# Side-chain replacements in a minibinder against a blue copper domain protein

The target was a blue (type 1) copper domain-containing protein from an Acidobacteriota bacterium.

Target sequence: MPDWSIKIVPASSGGGAAFQPDIQGYNQGDPLPAQQDDLVTWNNTTDDTHQPWPTDSNYNPLSDADVLPRGSATYLSDPIPAGKSSRPSYDVAQPDGSPQTWTIYYFCKLHPTIETERGSIEATIPPSA

Starting binder: LTKSEKTVLEANRRLANLIRRIFESMPDATAEELFREGGRILLRIGREPLSPEIKRIVTANIAAVIVDEVAYHLYGIRLFDLPFR

Modelled complex:
């Protein structure tokens, strides 16, 4: 069972999709709040395939060379067929430098020009136990 | 426990729990898929804010966890009694 779900839904405007945290009161394009090591699943409710893919803060994609060899540190999901969920769940990983907060930006690698198909995860280190 | 022993125990528990939960997200996974994900977690230890000695100890412990969790996932068998789990 994941800690968080992000729905992939038809965008409220335009012909594309959008990413929406599956959290009461969250809207399309809102950032997902998460903590280190939380498991995140994307649930594709659309009739197209989508693939969350990491980007910089301007939504320029990270290169395959930077993403694929590092595994789940930066790799978010395989392509998600229509009506399916991502597998495995993405584990929210702290980046190099051990920041206390960070943001994971992503878009759909399969529809890179559709600007509604952009999202983010705002991550923090869990409070001290 | 010493500070180092507490740090090792906390890292072992956190990463073991993460591996178990990741494997649970792939109920129909093959052995290859499970070991690929386990290996990815081993590589993450290198980025943890831990001393090299603690990283070595945690890596050995988590390697044992991966083997045990693969056996459990595929065959329902526990290979080891891991006290930090």
């Amino acid at each position: 069972m994941p800690d968080w779900s992000i729905k992939i839904v038809p965008a409220s405007s335009g012909g594309g999709a959008a990413f929406q945290p599956d959290i009461q009161g969250y809207n399309q394009g809102d950032p997902l709040p998460a903590q280190q090591d939380d498991l995140v699943t994307w649930n594709n409710t659309t009739d197209d395939t989508h693939q969350p893919w990491p980007t910089d803060s301007n939504y320029n994609p990270l290169s395959d060379a930077d993403v694929l060899p590092r595994g789940s540190a930066t790799y978010l999901s395989d392509p998600i067929p229509a009506g399916k969920s991502s597998r495995p769940s993405y584990d929210v990983a702290q980046p190099d430098g051990s920041p206390q907060t960070w943001t994971i930006y992503y878009f759909c690698k399969l529809h890179p020009t559709i600007e509604t198909e952009r999202g983010s995860i705002e991550a923090t280190i869990p409070p001290s136990a | 426990l010493t500070k180092s022993e507490k740090t090792v125990l906390e890292a072992n528990r956190r990463l073991a729990n993460l591996i178990r939960r990741i494997f649970e997200s792939m109920p129909d996974a093959t052995a290859e898929e499970l070991f690929r994900e386990g290996g990815r977690i081993l590589l993450r230890i290198g980025r943890e804010p831990l001393s090299p000695e603690i990283k070595r100890i945690v890596t050995a412990n988590i390697a044992a966890v991966i083997v045990d969790e693969v056996a459990y996932h595929l065959y329902g068998i526990r290979l080891f009694d891991l006290p930090f789990r």

All structures were computer models, and all binding outcomes were predictions drawn from them rather than measurements.

## 1. Arginine 40 to glutamate

The binder's Arg40, in helix 2, formed a salt bridge with target Asp91 and rested against target Gly71. With glutamate there, the variant underperformed the starting design by a wide margin in silico. It had no reliable pose, probably because an attraction to Asp91 had become a repulsion.

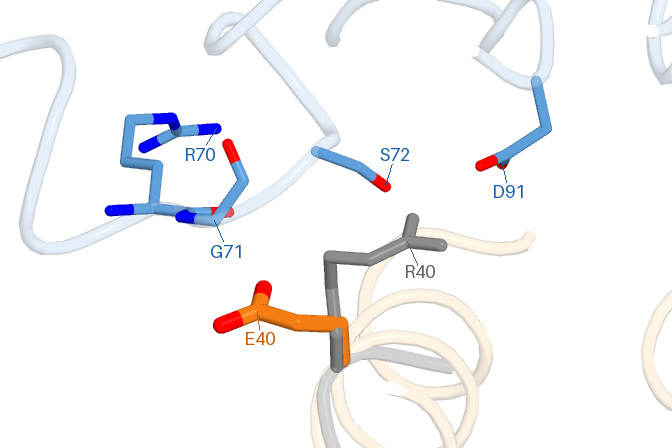
Arginine 40 to glutamate, overlaid on the starting pose near target Gly71 and Asp91, with the old side chain gray, the new one orange and target residues blue. Throughout, dashed lines are the polar contacts of just the one model drawn; the text goes by what most predictions agree on, which may be fewer bonds.

## 2. Arginine 13 to glutamate

Arg13, in the binder's first helix, had no lasting contact with the target. Its replacement outperformed the starting design in silico, and this variant became the parent.

Glu13 made no steady contact either. Binder Arg21 gained a hydrogen bond to the backbone of target Asp37, while binder Arg14, Ile22 and Met26 each lost some packing. These shifts did not clearly explain the gain.

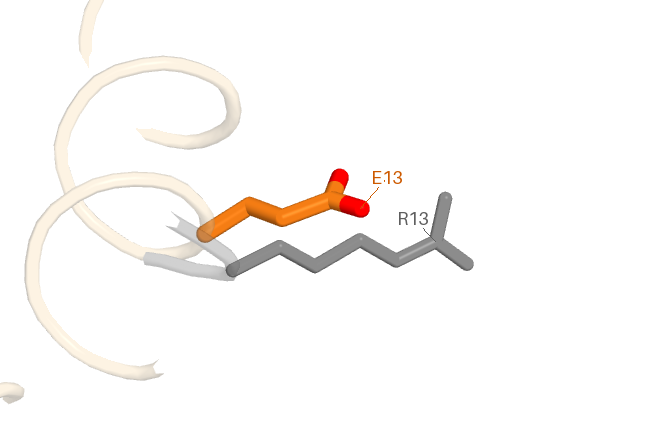
Arginine 13 to glutamate, with no target residue near enough to draw.

## 3. Arginine 21 to tyrosine

From helix 1, binder Arg21 reached three target residues: Asp3 by a salt bridge, Asp37 by a backbone hydrogen bond and Leu39 by packing. The tyrosine variant badly underperformed the parent in silico and could not be placed with confidence. A neutral ring presumably could not stand in for a long, positive hydrogen-bond donor.

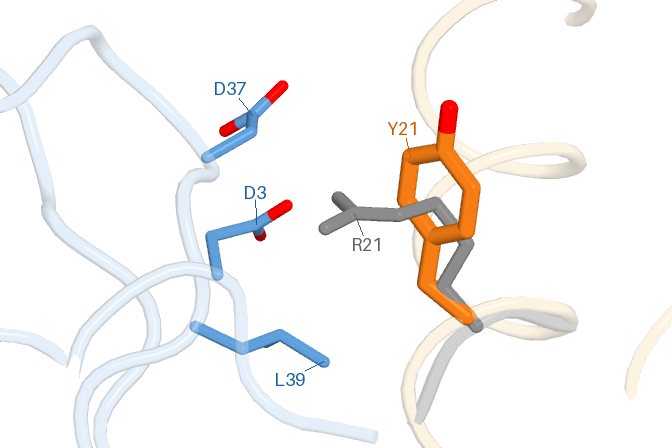
Arginine 21 to tyrosine, overlaid on the parent's pose beside target Asp3, Asp37 and Leu39.

## 4. Leucine 18 to methionine and methionine 26 to lysine

Binder Leu18, in helix 1, lay against target Asp37 and Asp91, and Met26, in the following loop, against target Pro88. In silico, the pair greatly underperformed the parent and gave no dependable pose. Either replacement could have disturbed the packing, and Lys26 may also have been repelled by target Arg87.

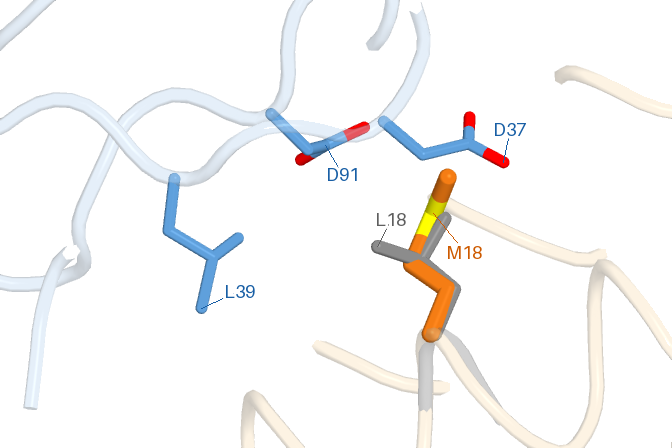
Leucine 18 to methionine, overlaid on the parent's pose near target Asp37, Leu39 and Asp91.

## 5. Arginine 14 to histidine

The binder's Arg14, in helix 1, formed a salt bridge with target Asp37. The variant fell far short, underperforming the parent in silico.

His14 hydrogen-bonded to that aspartate and packed against it, but the salt bridge was gone, as was binder Arg21's bond to the Asp37 backbone. A shorter, mostly neutral side chain seemed a poor partner for this carboxylate.

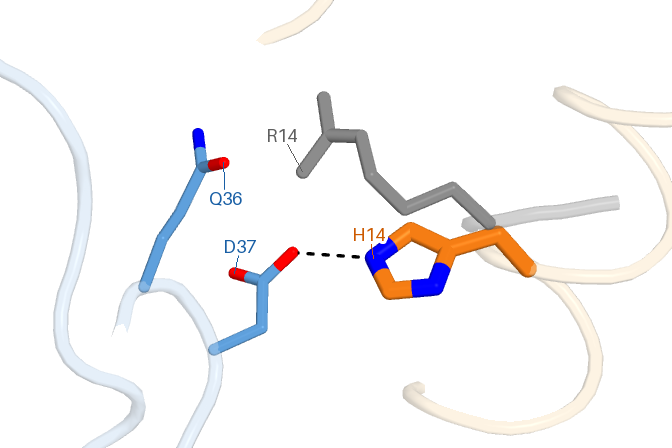
Arginine 14 to histidine, beside target Gln36 and Asp37.

## 6. Arginine 40 to lysine and arginine 47 to tyrosine

In the parent's helix 2, Arg40 paired with target Asp91 and touched target Ser72, while Arg47 paired with target Asp96. Together the replacements underperformed severely in silico, leaving the pose uncertain. Lysine lacked arginine's broad hydrogen-bonding head and tyrosine lacked its charge, so either could have been responsible.

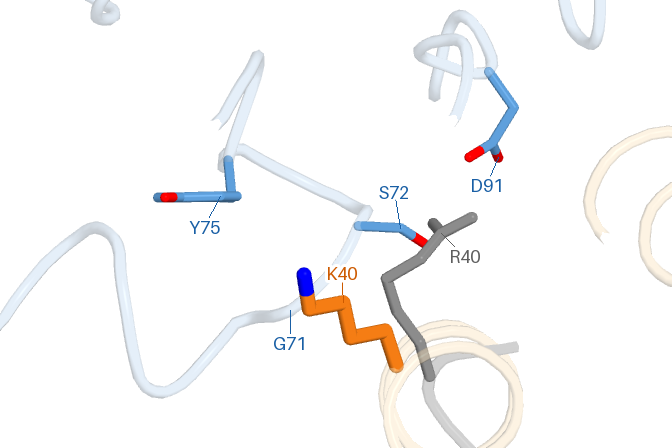
Arginine 40 to lysine, near target Gly71, Ser72, Tyr75 and Asp91.

## 7. Leucine 18 to phenylalanine

This variant changed only binder Leu18, which nestled against target Asp37 and Asp91. It heavily underperformed the parent in silico, and no convincing pose emerged. Methionine had also fared poorly here, though not alone, suggesting that the site suited leucine's compact, branched shape.

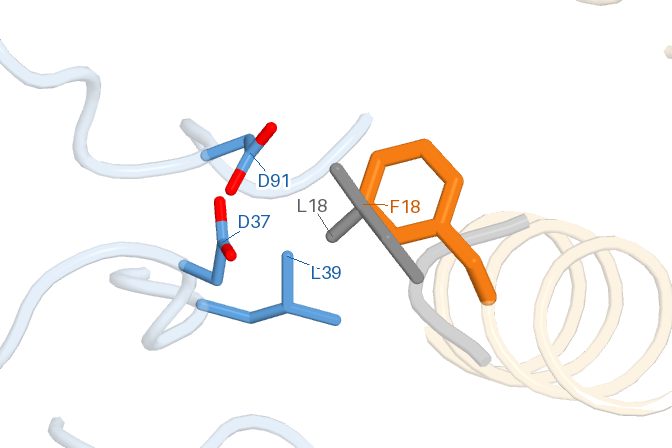
Leucine 18 to phenylalanine, overlaid near target Asp37, Leu39 and Asp91 as posed in the parent complex.

## 8. Glutamate 33 to aspartate and arginine 44 to lysine

Both binder residues sat in helix 2. Glu33 formed a salt bridge with target Arg87, while Arg44 bridged target Asp37 and Asp91 and leaned on target Ala93. The variant underperformed the parent in silico by a large margin.

Asp33 lost its partner, probably for lack of reach. Lys44 kept both salt bridges but not the Ala93 contact, and binder Arg21's backbone hydrogen bond moved from target Asp37 to Met1. Preserving charge was apparently not enough.

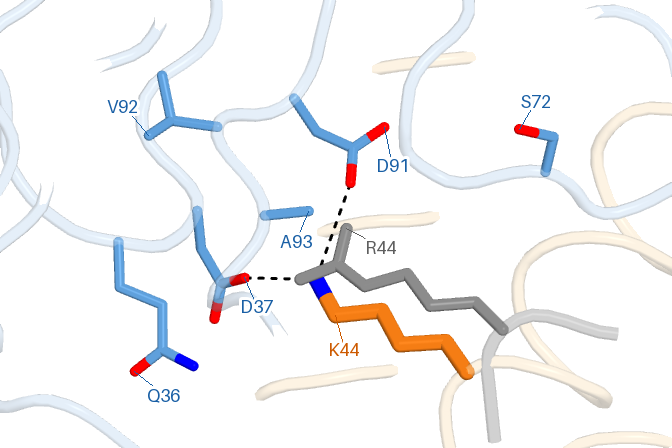
Arginine 44 to lysine, among target Asp37, Asp91 and Ala93.

## 9. Arginine 40 to phenylalanine and phenylalanine 84 to tryptophan

Binder Arg40 contacted target Asp91 and Ser72, whereas Phe84, in the binder's tail, had no steady partner. In silico, this combination substantially underperformed the parent.

Phe40 settled against target Arg70 and Gly71, and Trp84 remained unengaged. New contacts, including a salt bridge from binder Glu37 to target Arg70, did not compensate. Losing the link to Asp91 was the likelier cause, although the replacements were not separated.

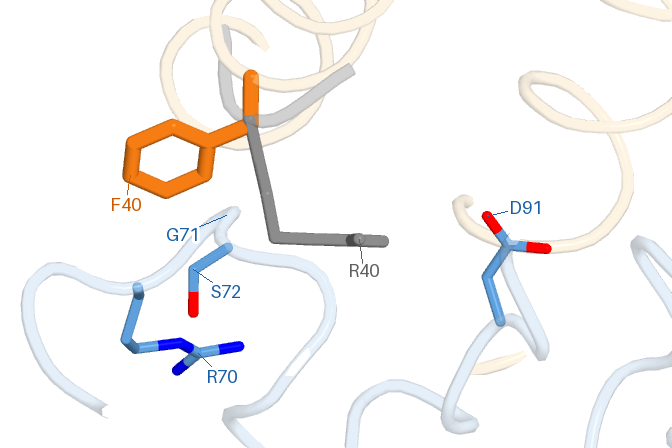
Arginine 40 to phenylalanine, near target Arg70, Gly71, Ser72 and Asp91.

## 10. Arginine 21 to asparagine and glutamate 37 to leucine

Binder Arg21 engaged target Asp3, Asp37 and Leu39, and binder Glu37, in helix 2, rested on target Pro88. The double replacement sharply underperformed the parent in silico, with no trustworthy pose. Short, neutral asparagine probably could not maintain arginine's contacts, but leucine's contribution was unknown.

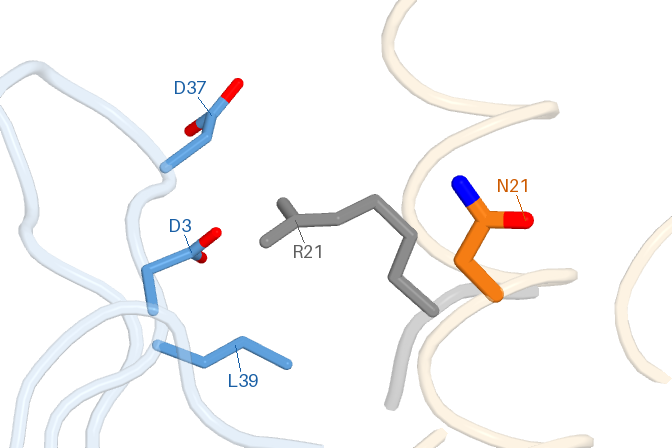
Arginine 21 to asparagine, overlaid on the parent's pose beside target Asp3, Asp37 and Leu39.

## 11. Arginine 21 to valine

Valine alone replaced binder Arg21, the partner of target Asp3, Asp37 and Leu39. The result greatly underperformed the parent in silico and lacked a well-defined pose. Aromatic, polar and aliphatic substitutes had now all fared poorly, pointing to a need for positive charge and reach.

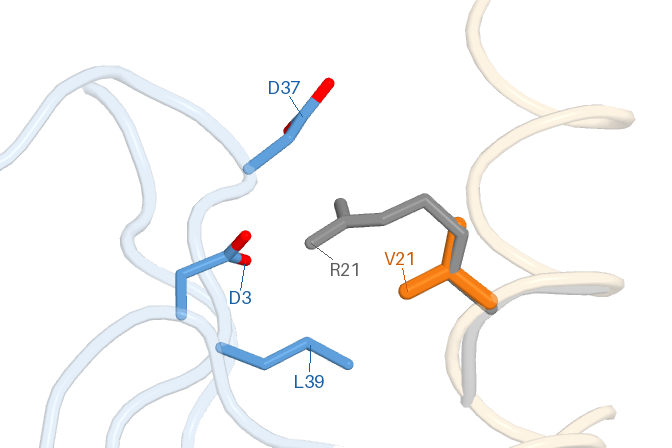
Arginine 21 to valine, overlaid on the parent's pose near target Asp3, Asp37 and Leu39.

## 12. Aspartate 28 to tyrosine and proline 49 to glutamine

Both positions lay in binder loops. Asp28 formed a salt bridge with target Arg87, and Pro49 only grazed target Gln94 and Ser98. The variant underperformed the parent markedly in silico, and its placement was unreliable. The lost charge pair, a looser loop without proline, or both could have been the cause.

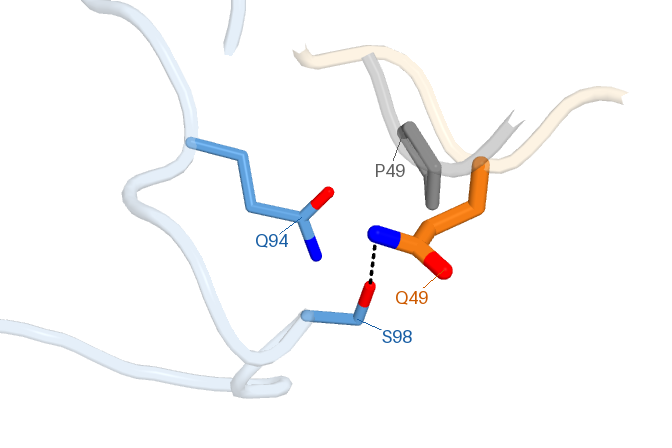
Proline 49 to glutamine, near target Gln94 and Ser98.

## 13. Glutamate 33 to glutamine

This replacement kept the length of binder Glu33 but removed the charge that paired with target Arg87. In silico, it underperformed the parent.

Gln33 held no steady contact, and added backbone hydrogen bonds elsewhere did not offset the loss. Taken with the aspartate variant, this suggested that Arg87 needed a partner both long and acidic.

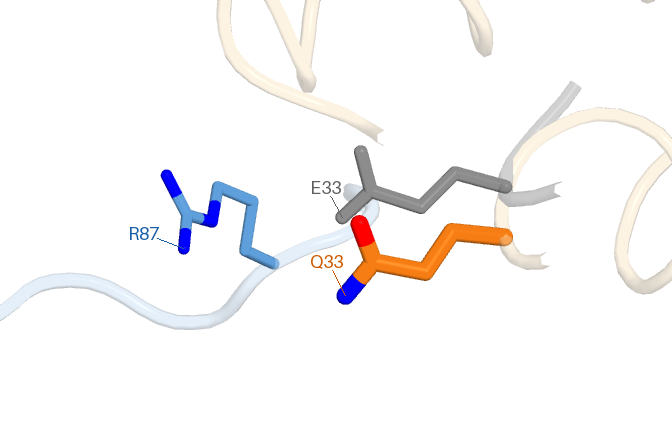
Glutamate 33 to glutamine, beside target Arg87.

## 14. Methionine 26 to glutamine

Met26, in the binder's first loop, lay against target Pro88. The parent outperformed the glutamine variant in silico.

Gln26 still touched the proline, but binder Asp28 lost its salt bridge to target Arg87. Nonpolar methionine may have suited the proline ring better and helped position the loop.

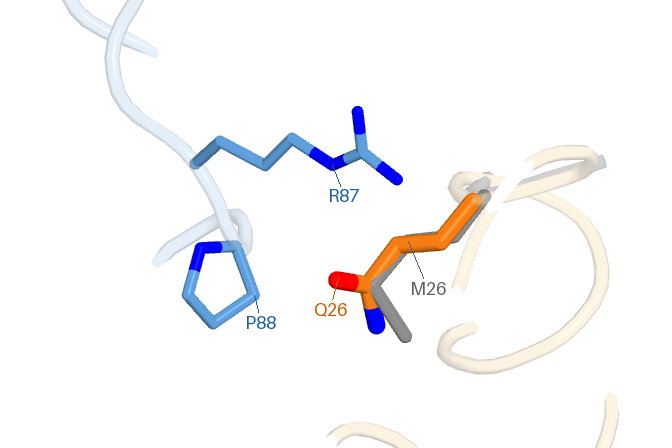
Methionine 26 to glutamine, beside target Arg87 and Pro88.

## 15. Arginine 44 to lysine

Binder Arg44, which contacted target Asp37, Asp91 and Ala93, was replaced on its own. The variant underperformed the parent in silico, though less than when combined with aspartate 33.

Both salt bridges survived, but the Ala93 contact and binder Arg21's bond to the Asp37 backbone did not. Arginine's flat head probably fitted this site better than lysine's amine.

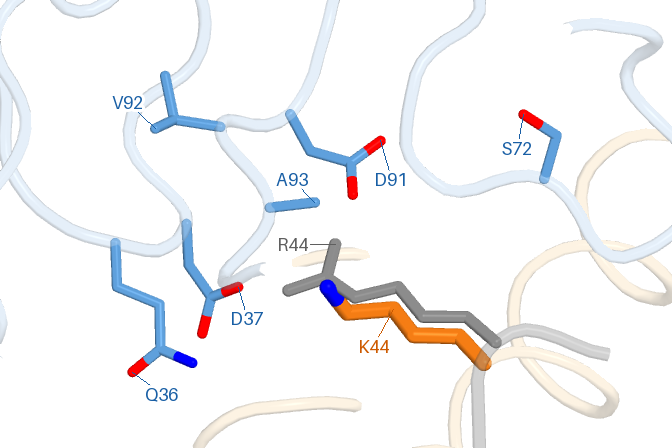
Arginine 44 to lysine, near target Asp37, Asp91 and Ala93.

## 16. Glutamate 37 to glutamine and isoleucine 54 to glutamate

Binder Glu37 rested on target Pro88, while Ile54, in helix 3, had no lasting target contact. This variant outperformed the parent by a wide margin in silico, and both replacements were carried forward.

Gln37 stayed on Pro88, Glu54 remained unengaged, and binder Arg14 regained its packing against target Asp37. Removing a negative charge near an acidic surface may have helped, but the contacts explained little and neither replacement could be credited alone.

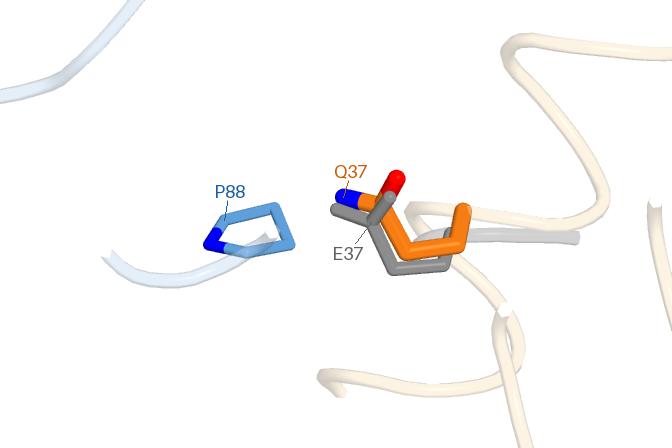
Glutamate 37 to glutamine, beside target Pro88.

## 17. Serine 25 to glutamate and arginine 44 to glutamine

In the new parent, Ser25 of helix 1 brushed target Met1 and Leu39, while Arg44 paired with target Asp91 and touched target Ala93. In silico, the variant underperformed that parent by far.

Glu25 hydrogen-bonded to the side chain and backbone of target Ser89, but Gln44 kept only the Ala93 contact. Binder Asp28 and Glu33 also lost their hold on target Arg87. The new hydrogen bonds probably could not make up for the missing salt bridges.

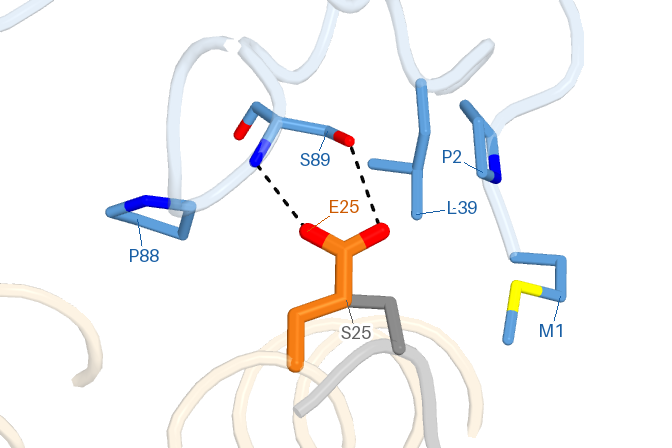
Serine 25 to glutamate, near target Met1, Leu39, Pro88 and Ser89.

## The best design and what the target favored

Variant 16 was the best overall. It carried arginine 13 to glutamate, glutamate 37 to glutamine and isoleucine 54 to glutamate, had a confidently modeled interface, and far outperformed the starting design in silico.

Final binder: LTKSEKTVLEANERLANLIRRIFESMPDATAEELFRQGGRILLRIGREPLSPEEKRIVTANIAAVIVDEVAYHLYGIRLFDLPFR

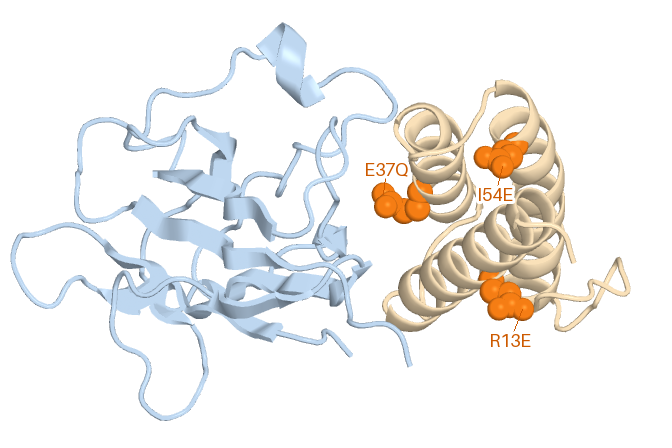
The final complex, with the target pale blue, the binder pale orange and side chains that differ from the start as orange spheres.

The predictions favored binder arginines facing the target's aspartates: Arg14 at Asp37, Arg21 at Asp3 and the Asp37 backbone, and Arg40 and Arg44 at Asp91. They also favored acidic binder residues, Asp28 and the longer Glu33, opposite target Arg87. For packing, they preferred binder Leu18 against target Asp37 and Asp91, and binder Met26 against target Pro88, where binder Gln37 also rested.

The models disfavored neutralizing or reversing those charges, substituting lysine for an interface arginine, enlarging Leu18 and making position 26 polar. The predicted gains came from variants that kept this charged core and changed positions beside it or away from the target.